Client: My target is YrxA from Dellaglioa algida: MNGKDRQESIKEQLYNNANAISANQFAQQFKVSRQTIVGDIALLRAQGEQILASFNGYTYDQAPNKIIKMIVCKHRVDRVQEELELLIRNGAEVQNVTINHEIYGELSGTLLIKTENDINEFMTKLNGHKGRLLSELTAGIHTHLIKVASEESFTKIQQELFDAGLGYQTD

The starting design is a 72-residue minibinder: SRERFDRFRALFDEIVDHFGEDDDDPEFQAELRRMRRLLDDYEANIDDADDDDEDAFEAEFHRQLPDPFVIF

The two are predicted to dock like this:
Amino acid sequence: MNGKDRQESIKEQLYNNANAISANQFAQQFKVSRQTIVGDIALLRAQGEQILASFNGYTYDQAPNKIIKMIVCKHRVDRVQEELELLIRNGAEVQNVTINHEIYGELSGTLLIKTENDINEFMTKLNGHKGRLLSELTAGIHTHLIKVASEESFTKIQQELFDAGLGYQTD
Amino acid sequence: SRERFDRFRALFDEIVDHFGEDDDDPEFQAELRRMRRLLDDYEANIDDADDDDEDAFEAEFHRQLPDPFVIF
Repeated sequence: MNGKDRQESIKEQLYNNANAISANQFAQQFKVSRQTIVGDIALLRAQGEQILASFNGYTYDQAPNKIIKMIVCKHRVDRVQEELELLIRNGAEVQNVTINHEIYGELSGTLLIKTENDINEFMTKLNGHKGRLLSELTAGIHTHLIKVASEESFTKIQQELFDAGLGYQTD
Repeated sequence: SRERFDRFRALFDEIVDHFGEDDDDPEFQAELRRMRRLLDDYEANIDDADDDDEDAFEAEFHRQLPDPFVIF
């Protein structure tokens, strides 16, 4: 299989798959180096393909017109999975996480969590860090940028977060 | 600048204070030692550091923080 055919197959697999696929997974599938896959992704992105990279691999952004909203959450580590599942079942794509440290300032991480598999992979990595979250330094308070289909979906998400005791409210 | 560097040190010290006490985890302790070494090395040369040096340090500091997925 030549490089152009491989790149077309990568694009097709990312486009048709809701879950992220890692450079290592593609490397194994095509029997090439991880570096070759990284190069393939770079070429595809240069051609205008909407491929995003995050902690668990590559995804194709099929919904660039979704609305970007911000939510503020407060909870302990034992409710991370519950929060993420709430967001995903309401159709949200979780773009990032941000904390605002009193002295250091803003710390952000790219998530791109869209599916249950993305949640499972995130939880695996979190457990590998023994559940240590930097949001513990901000009393569990953190924010997400999320992509949602509509203002209506966003309002529902905010209500569900509030009802579950996961949303942060000021007085 | 020294003021900007002090913010990195303050964050690291808080990480150690908050998480370090639970710490029979040798892998985590190795992470903390790497970060402390990075901070100490930069501070030792801070008077000679220019803006590019500071930008490179900040990038490396962020890379050594817990993976973005654990900022949560």

How does it sit?

Consultant: Its first helix, from R7 to F19, lies across target H101, I103, Y104, R132, L134, E136 and L137. Binder D25 and F28 meet target R132, and H62 in the third helix hydrogen-bonds to target Y104. In the binder's tail, V70 pairs backbones with target L134, while F72 occupies a largely hydrophobic pocket that includes target V80, E83, L84, F122 and H144. All structures and binding outcomes discussed here are predicted, not measured.

Client: Taking the best design so far as the template, what does the first trial, F19D+L65F+F72L, do?

Consultant: It scores far below the start, with no reliable binding pose. Binder F19 rests against target R132, E136 and L137, L65 grazes target L107, and F72 fills the pocket. Removing two interface rings is a plausible cause, but the mutations cannot be judged separately.

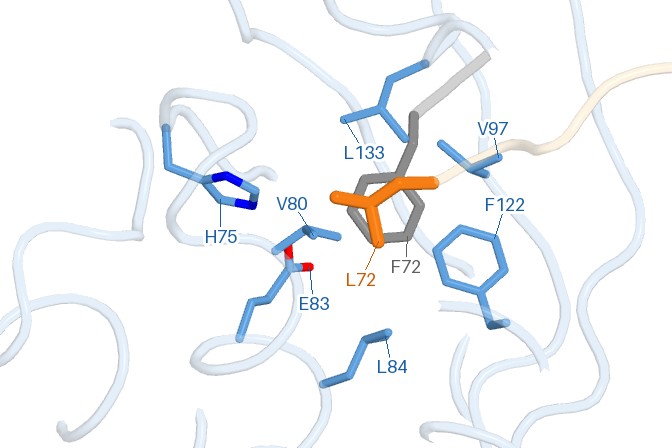
F72L is shown with target residues including V80, L84 and F122, with the old side chain gray, the new one orange and the target blue. These views use one predicted model apiece and draw its polar contacts as dashes; some don't hold up in repeat predictions, and the text doesn't count them.

Client: What about F19H alone?

Consultant: That comes out behind in the prediction. Histidine hydrogen-bonds to target E136, and binder D23 gains a salt bridge to target R132, but position 19 loses touch with target L137. The polar gains apparently fail to repay that hydrophobic contact.

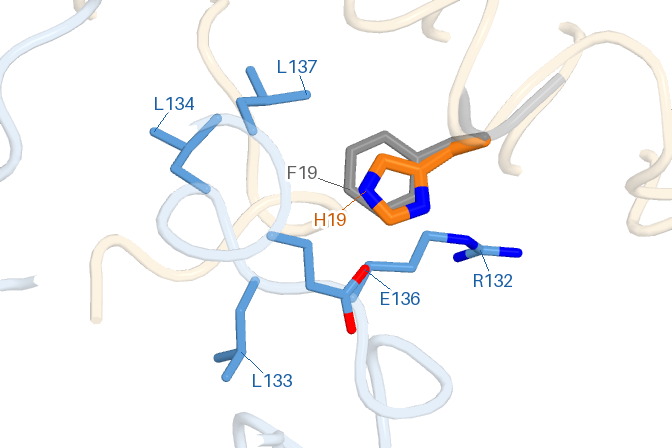
F19H is shown with target R132, E136 and L137.

Client: And V70F, in the tail?

Consultant: It scores about level, so the template stays. The backbone bond to target L134 survives, while the side chain trades target L126 and H129 for R132 and L134. The larger group seems to redistribute contacts without adding value.

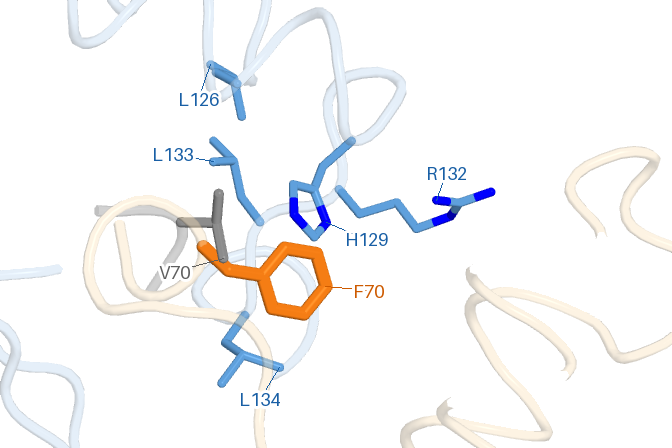
V70F is shown with target L126, H129, R132 and L134.

Client: How does E21P+F69V+F72Y fare?

Consultant: It comes out ahead and becomes the template. Y72 stays in the pocket and adds hydrogen bonds to target E83 and H144, plus backbone pairing with target S135. Tyrosine plausibly suits a greasy cavity that also offers polar partners. Binder V69 now touches target L134, D23 pairs with target R132, and P21 makes no lasting contact. This trial alone cannot divide the credit.

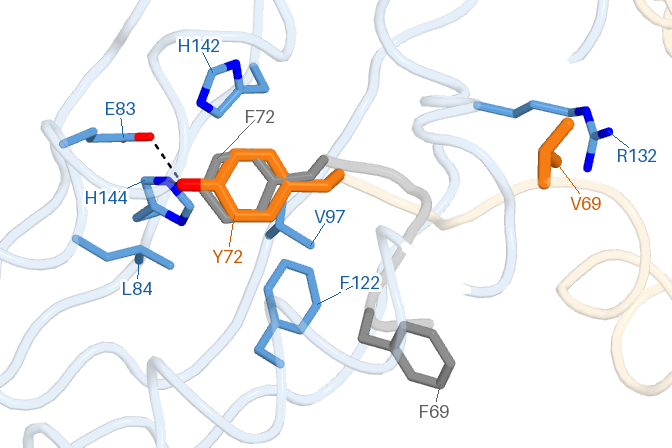
F72Y and F69V are shown with target E83, F122, R132 and H144.

Client: What happens with E14Y+I15F+D23E?

Consultant: The design falls far behind, and the prediction cannot place it reliably. In the template, E14 hydrogen-bonds to target H101, I15 touches target L134, and D23 pairs with target R132. Two bulky rings may crowd the first helix's binding face, though the longer loop acid could also contribute.

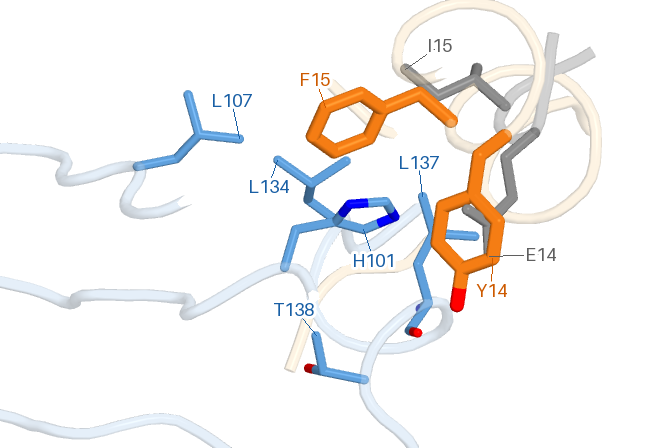
E14Y and I15F are laid onto the earlier design's pose, beside target H101, L134 and L137.

Client: And H62E?

Consultant: It scores above the template and is carried forward. Glutamate keeps the hydrogen bond and packing with target Y104 and also reaches target L107. Binder R7 regains a hydrogen bond to the Y104 backbone. A flexible acceptor may fit beside this tyrosine better than a ring does.

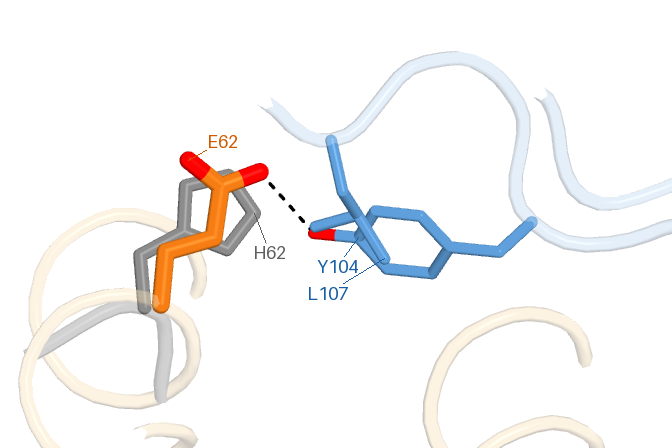
H62E is shown with target Y104 and L107.

Client: What does R7H+D23N+E58I+V69Q give?

Consultant: A result far below the template, without a dependable pose. The mutations put at risk R7's bond to the target Y104 backbone, D23's salt bridge to target R132, and V69's packing against target R132 and L134. Binder E58 only brushes Y104. Any of these changes could be responsible.

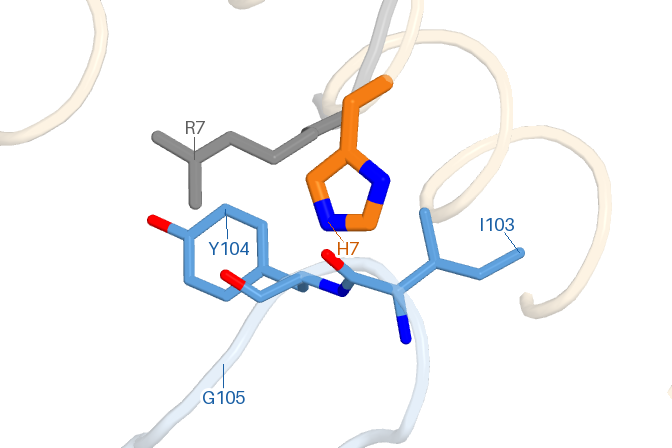
R7H is laid onto the earlier design's pose, beside target I103, Y104 and G105.

Client: And R7Y+F28Q+V69L?

Consultant: This also comes out far behind, with no convincing placement. Binder R7 and V69 change again, and the second helix gives up the F28 ring that lies against target R132. The overlap with the previous trial casts suspicion on positions 7 and 69 without isolating either.

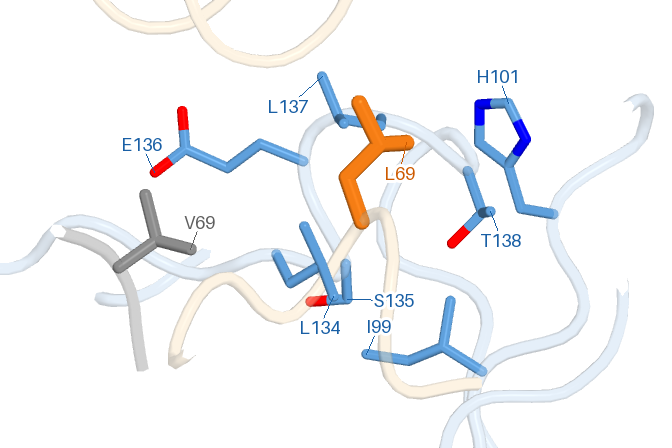
V69L is laid onto the earlier design's pose, near target L134, S135 and L137.

Client: What does D25E do?

Consultant: It scores far below the template and leaves the pose uncertain. Binder D25 forms a salt bridge from its loop to target R132. Glutamate keeps the charge but adds a methylene, so the likely issue is reach or local loop shape.

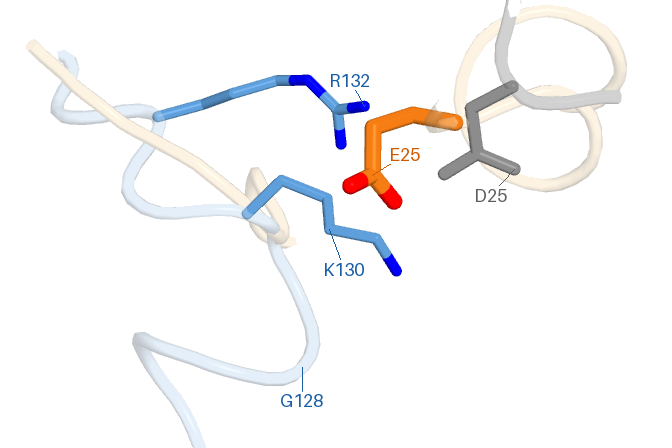
D25E is laid onto the earlier design's pose, near target K130 and R132.

Client: How about P66S, in the third helix?

Consultant: That comes out ahead and joins the template. Either residue makes a backbone hydrogen bond to target H129, while binder I71 gains contact with target L134. Releasing proline's constraint may let the tail settle, although the local contacts don't explain the gain.

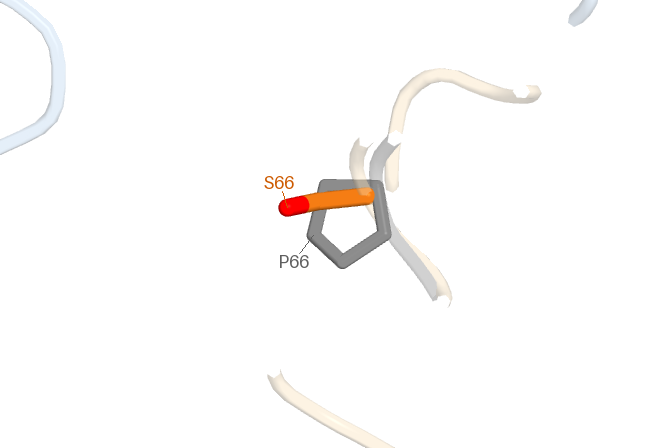
P66S is shown with no target residue close enough to draw.

Client: What about R7A+E14Q+I15W+F61Y?

Consultant: It scores below the template. Binder W15 lies against target R132, L134 and L137 and bonds to the R132 backbone, and Q14 still bonds to target H101. Around target Y104, however, A7 loses the backbone bond, Y61 makes only glancing contact, and binder E62 lets go. The bond from binder H18 to target E136 disappears too. These losses seem to outweigh the new contacts.

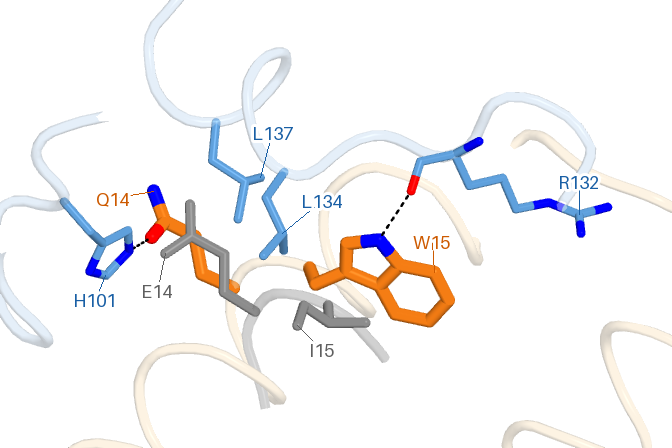
I15W and E14Q are shown with target H101, R132, L134 and L137.

Client: And F8Y+H18N+F28M+E62Q?

Consultant: The prediction puts it far behind. Binder Y8 still touches target Y104, but Q62 hardly does, N18 loses the bond to target E136, and M28 leaves target R132. Binder D23's salt bridge also goes. The cost may be spread over several weakened patches.

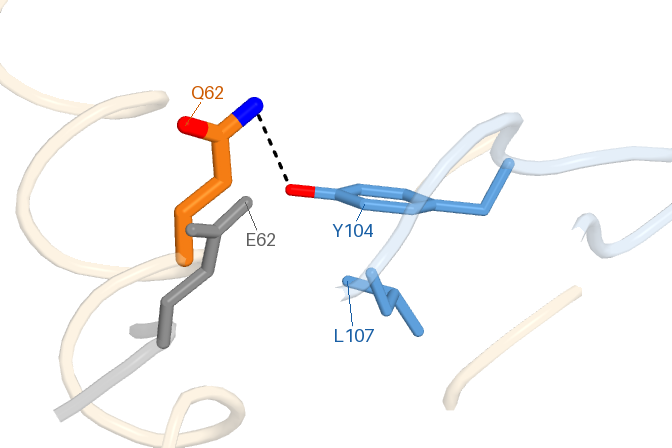
E62Q is shown with target Y104 and L107.

Client: How does E14A+I15M+L65V+Y72R do?

Consultant: It lands far below the template, with no trustworthy pose. Arginine would bring a charge into Y72's largely hydrophobic pocket, a likely penalty despite target E83. Alanine also cannot keep E14's bond to target H101, and the other mutations alter side chains touching target L134 and L107.

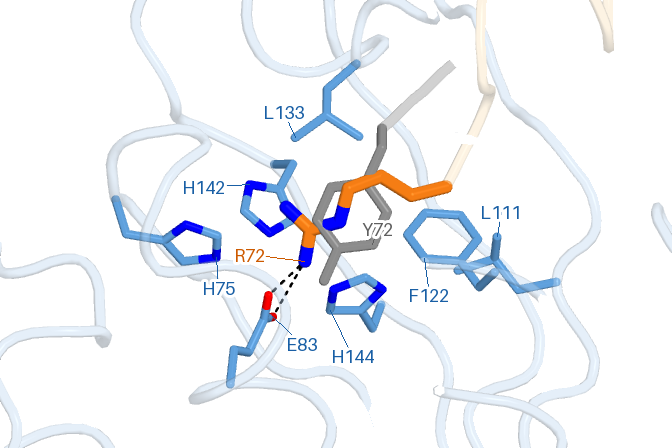
Y72R is shown with target E83, L111, F122 and H144.

Client: What about Y72F by itself?

Consultant: It comes out far behind. Phenylalanine still fills the pocket but loses the hydrogen bonds to target E83 and H144 and the backbone pairing with target S135. Binder F61 and E62 also lose their packing against target Y104. This isolates the hydroxyl's value in the template and suggests it contributed to the earlier gain with F72Y.

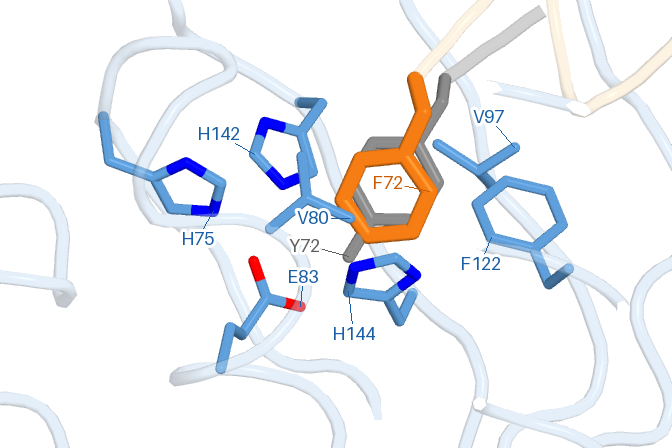
Y72F is shown with target V80, E83, F122 and H144.

Client: And E58D+E62D+D67E+V70I?

Consultant: That scores far below the template, and no pose is well supported. Shortening binder E62 could pull it away from target Y104, which E58 only skims. Binder D67 makes a backbone bond to target H129, and V70 pairs with the backbones of target R132 and L134. Each swap preserves chemical character, so geometry is the probable problem.

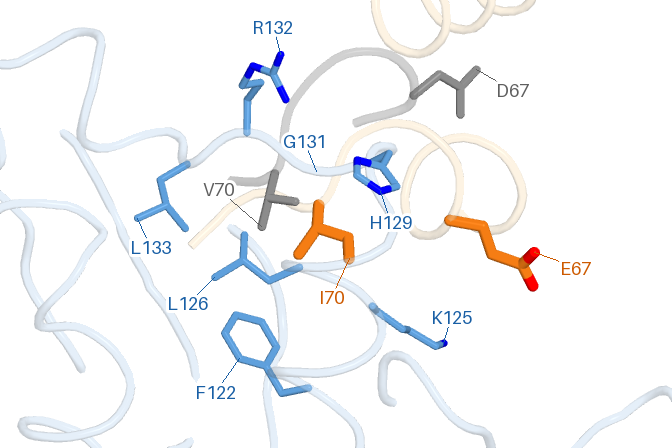
V70I and D67E are laid onto the earlier design's pose, near target L126, H129 and R132.

Client: What comes of F5Y+F8A+E31R+P68A?

Consultant: It comes out ahead and becomes the template. Binder Y5 has no stable target contact, A8 largely gives up target Y104, and R31 and A68 only brush target H129. Binder I15 loses target L134, and S66 loses its bond to H129. The contacts don't explain the improvement; an effect on the binder's own fold is possible.

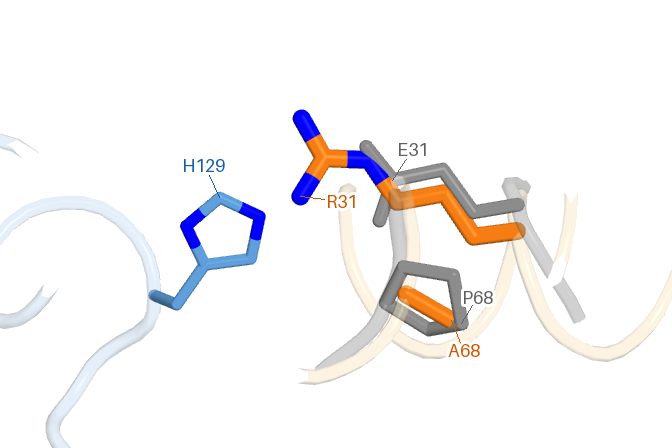
P68A and E31R are shown with target H129.

Client: Which design is best overall?

Consultant: The one carrying F5Y+F8A+E21P+E31R+H62E+P66S+P68A+F69V+F72Y, which scores far above the start and has a confidently predicted interface: SRERYDRARALFDEIVDHFGPDDDDPEFQARLRRMRRLLDDYEANIDDADDDDEDAFEAEFERQLSDAVVIY

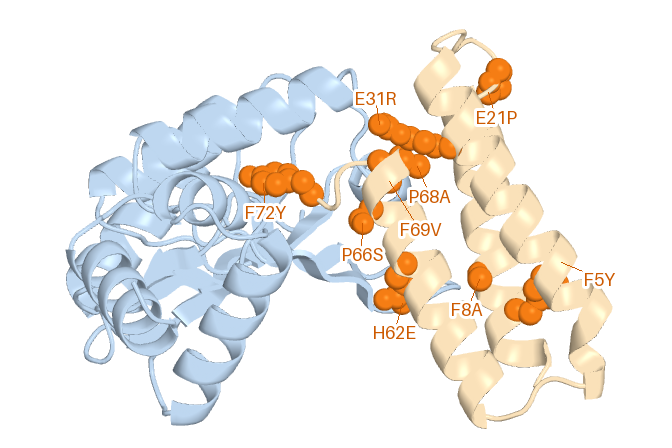
The final complex is shown with the target pale blue, the binder pale orange and side chains that differ from the start as orange spheres.

Client: So what does this target want from a binder?

Consultant: The predictions favor tyrosine at binder position 72, with its ring in the pocket and its hydroxyl meeting target E83 and H144. Beside it, they favor a hydrophobic tail at 69 to 71 that pairs with the target backbone. Target Y104 and L107 suit glutamate at 62, supported by binder R7, F61 and L65, and serine is preferred to proline at 66.

Around target R132, the favored design has phenylalanines at 19 and 28 and aspartates at 23 and 25, with single mutations supporting F19 and D25. Binder E14 and H18 supply hydrogen bonds to target H101 and E136, though neither is tested alone.

The predictions argue against removing the hydroxyl at 72, lengthening D25 or making position 19 polar. Less certainly, they discourage replacing R7 or putting a large ring at 15. Even chemically conservative swaps can carry a large predicted cost here.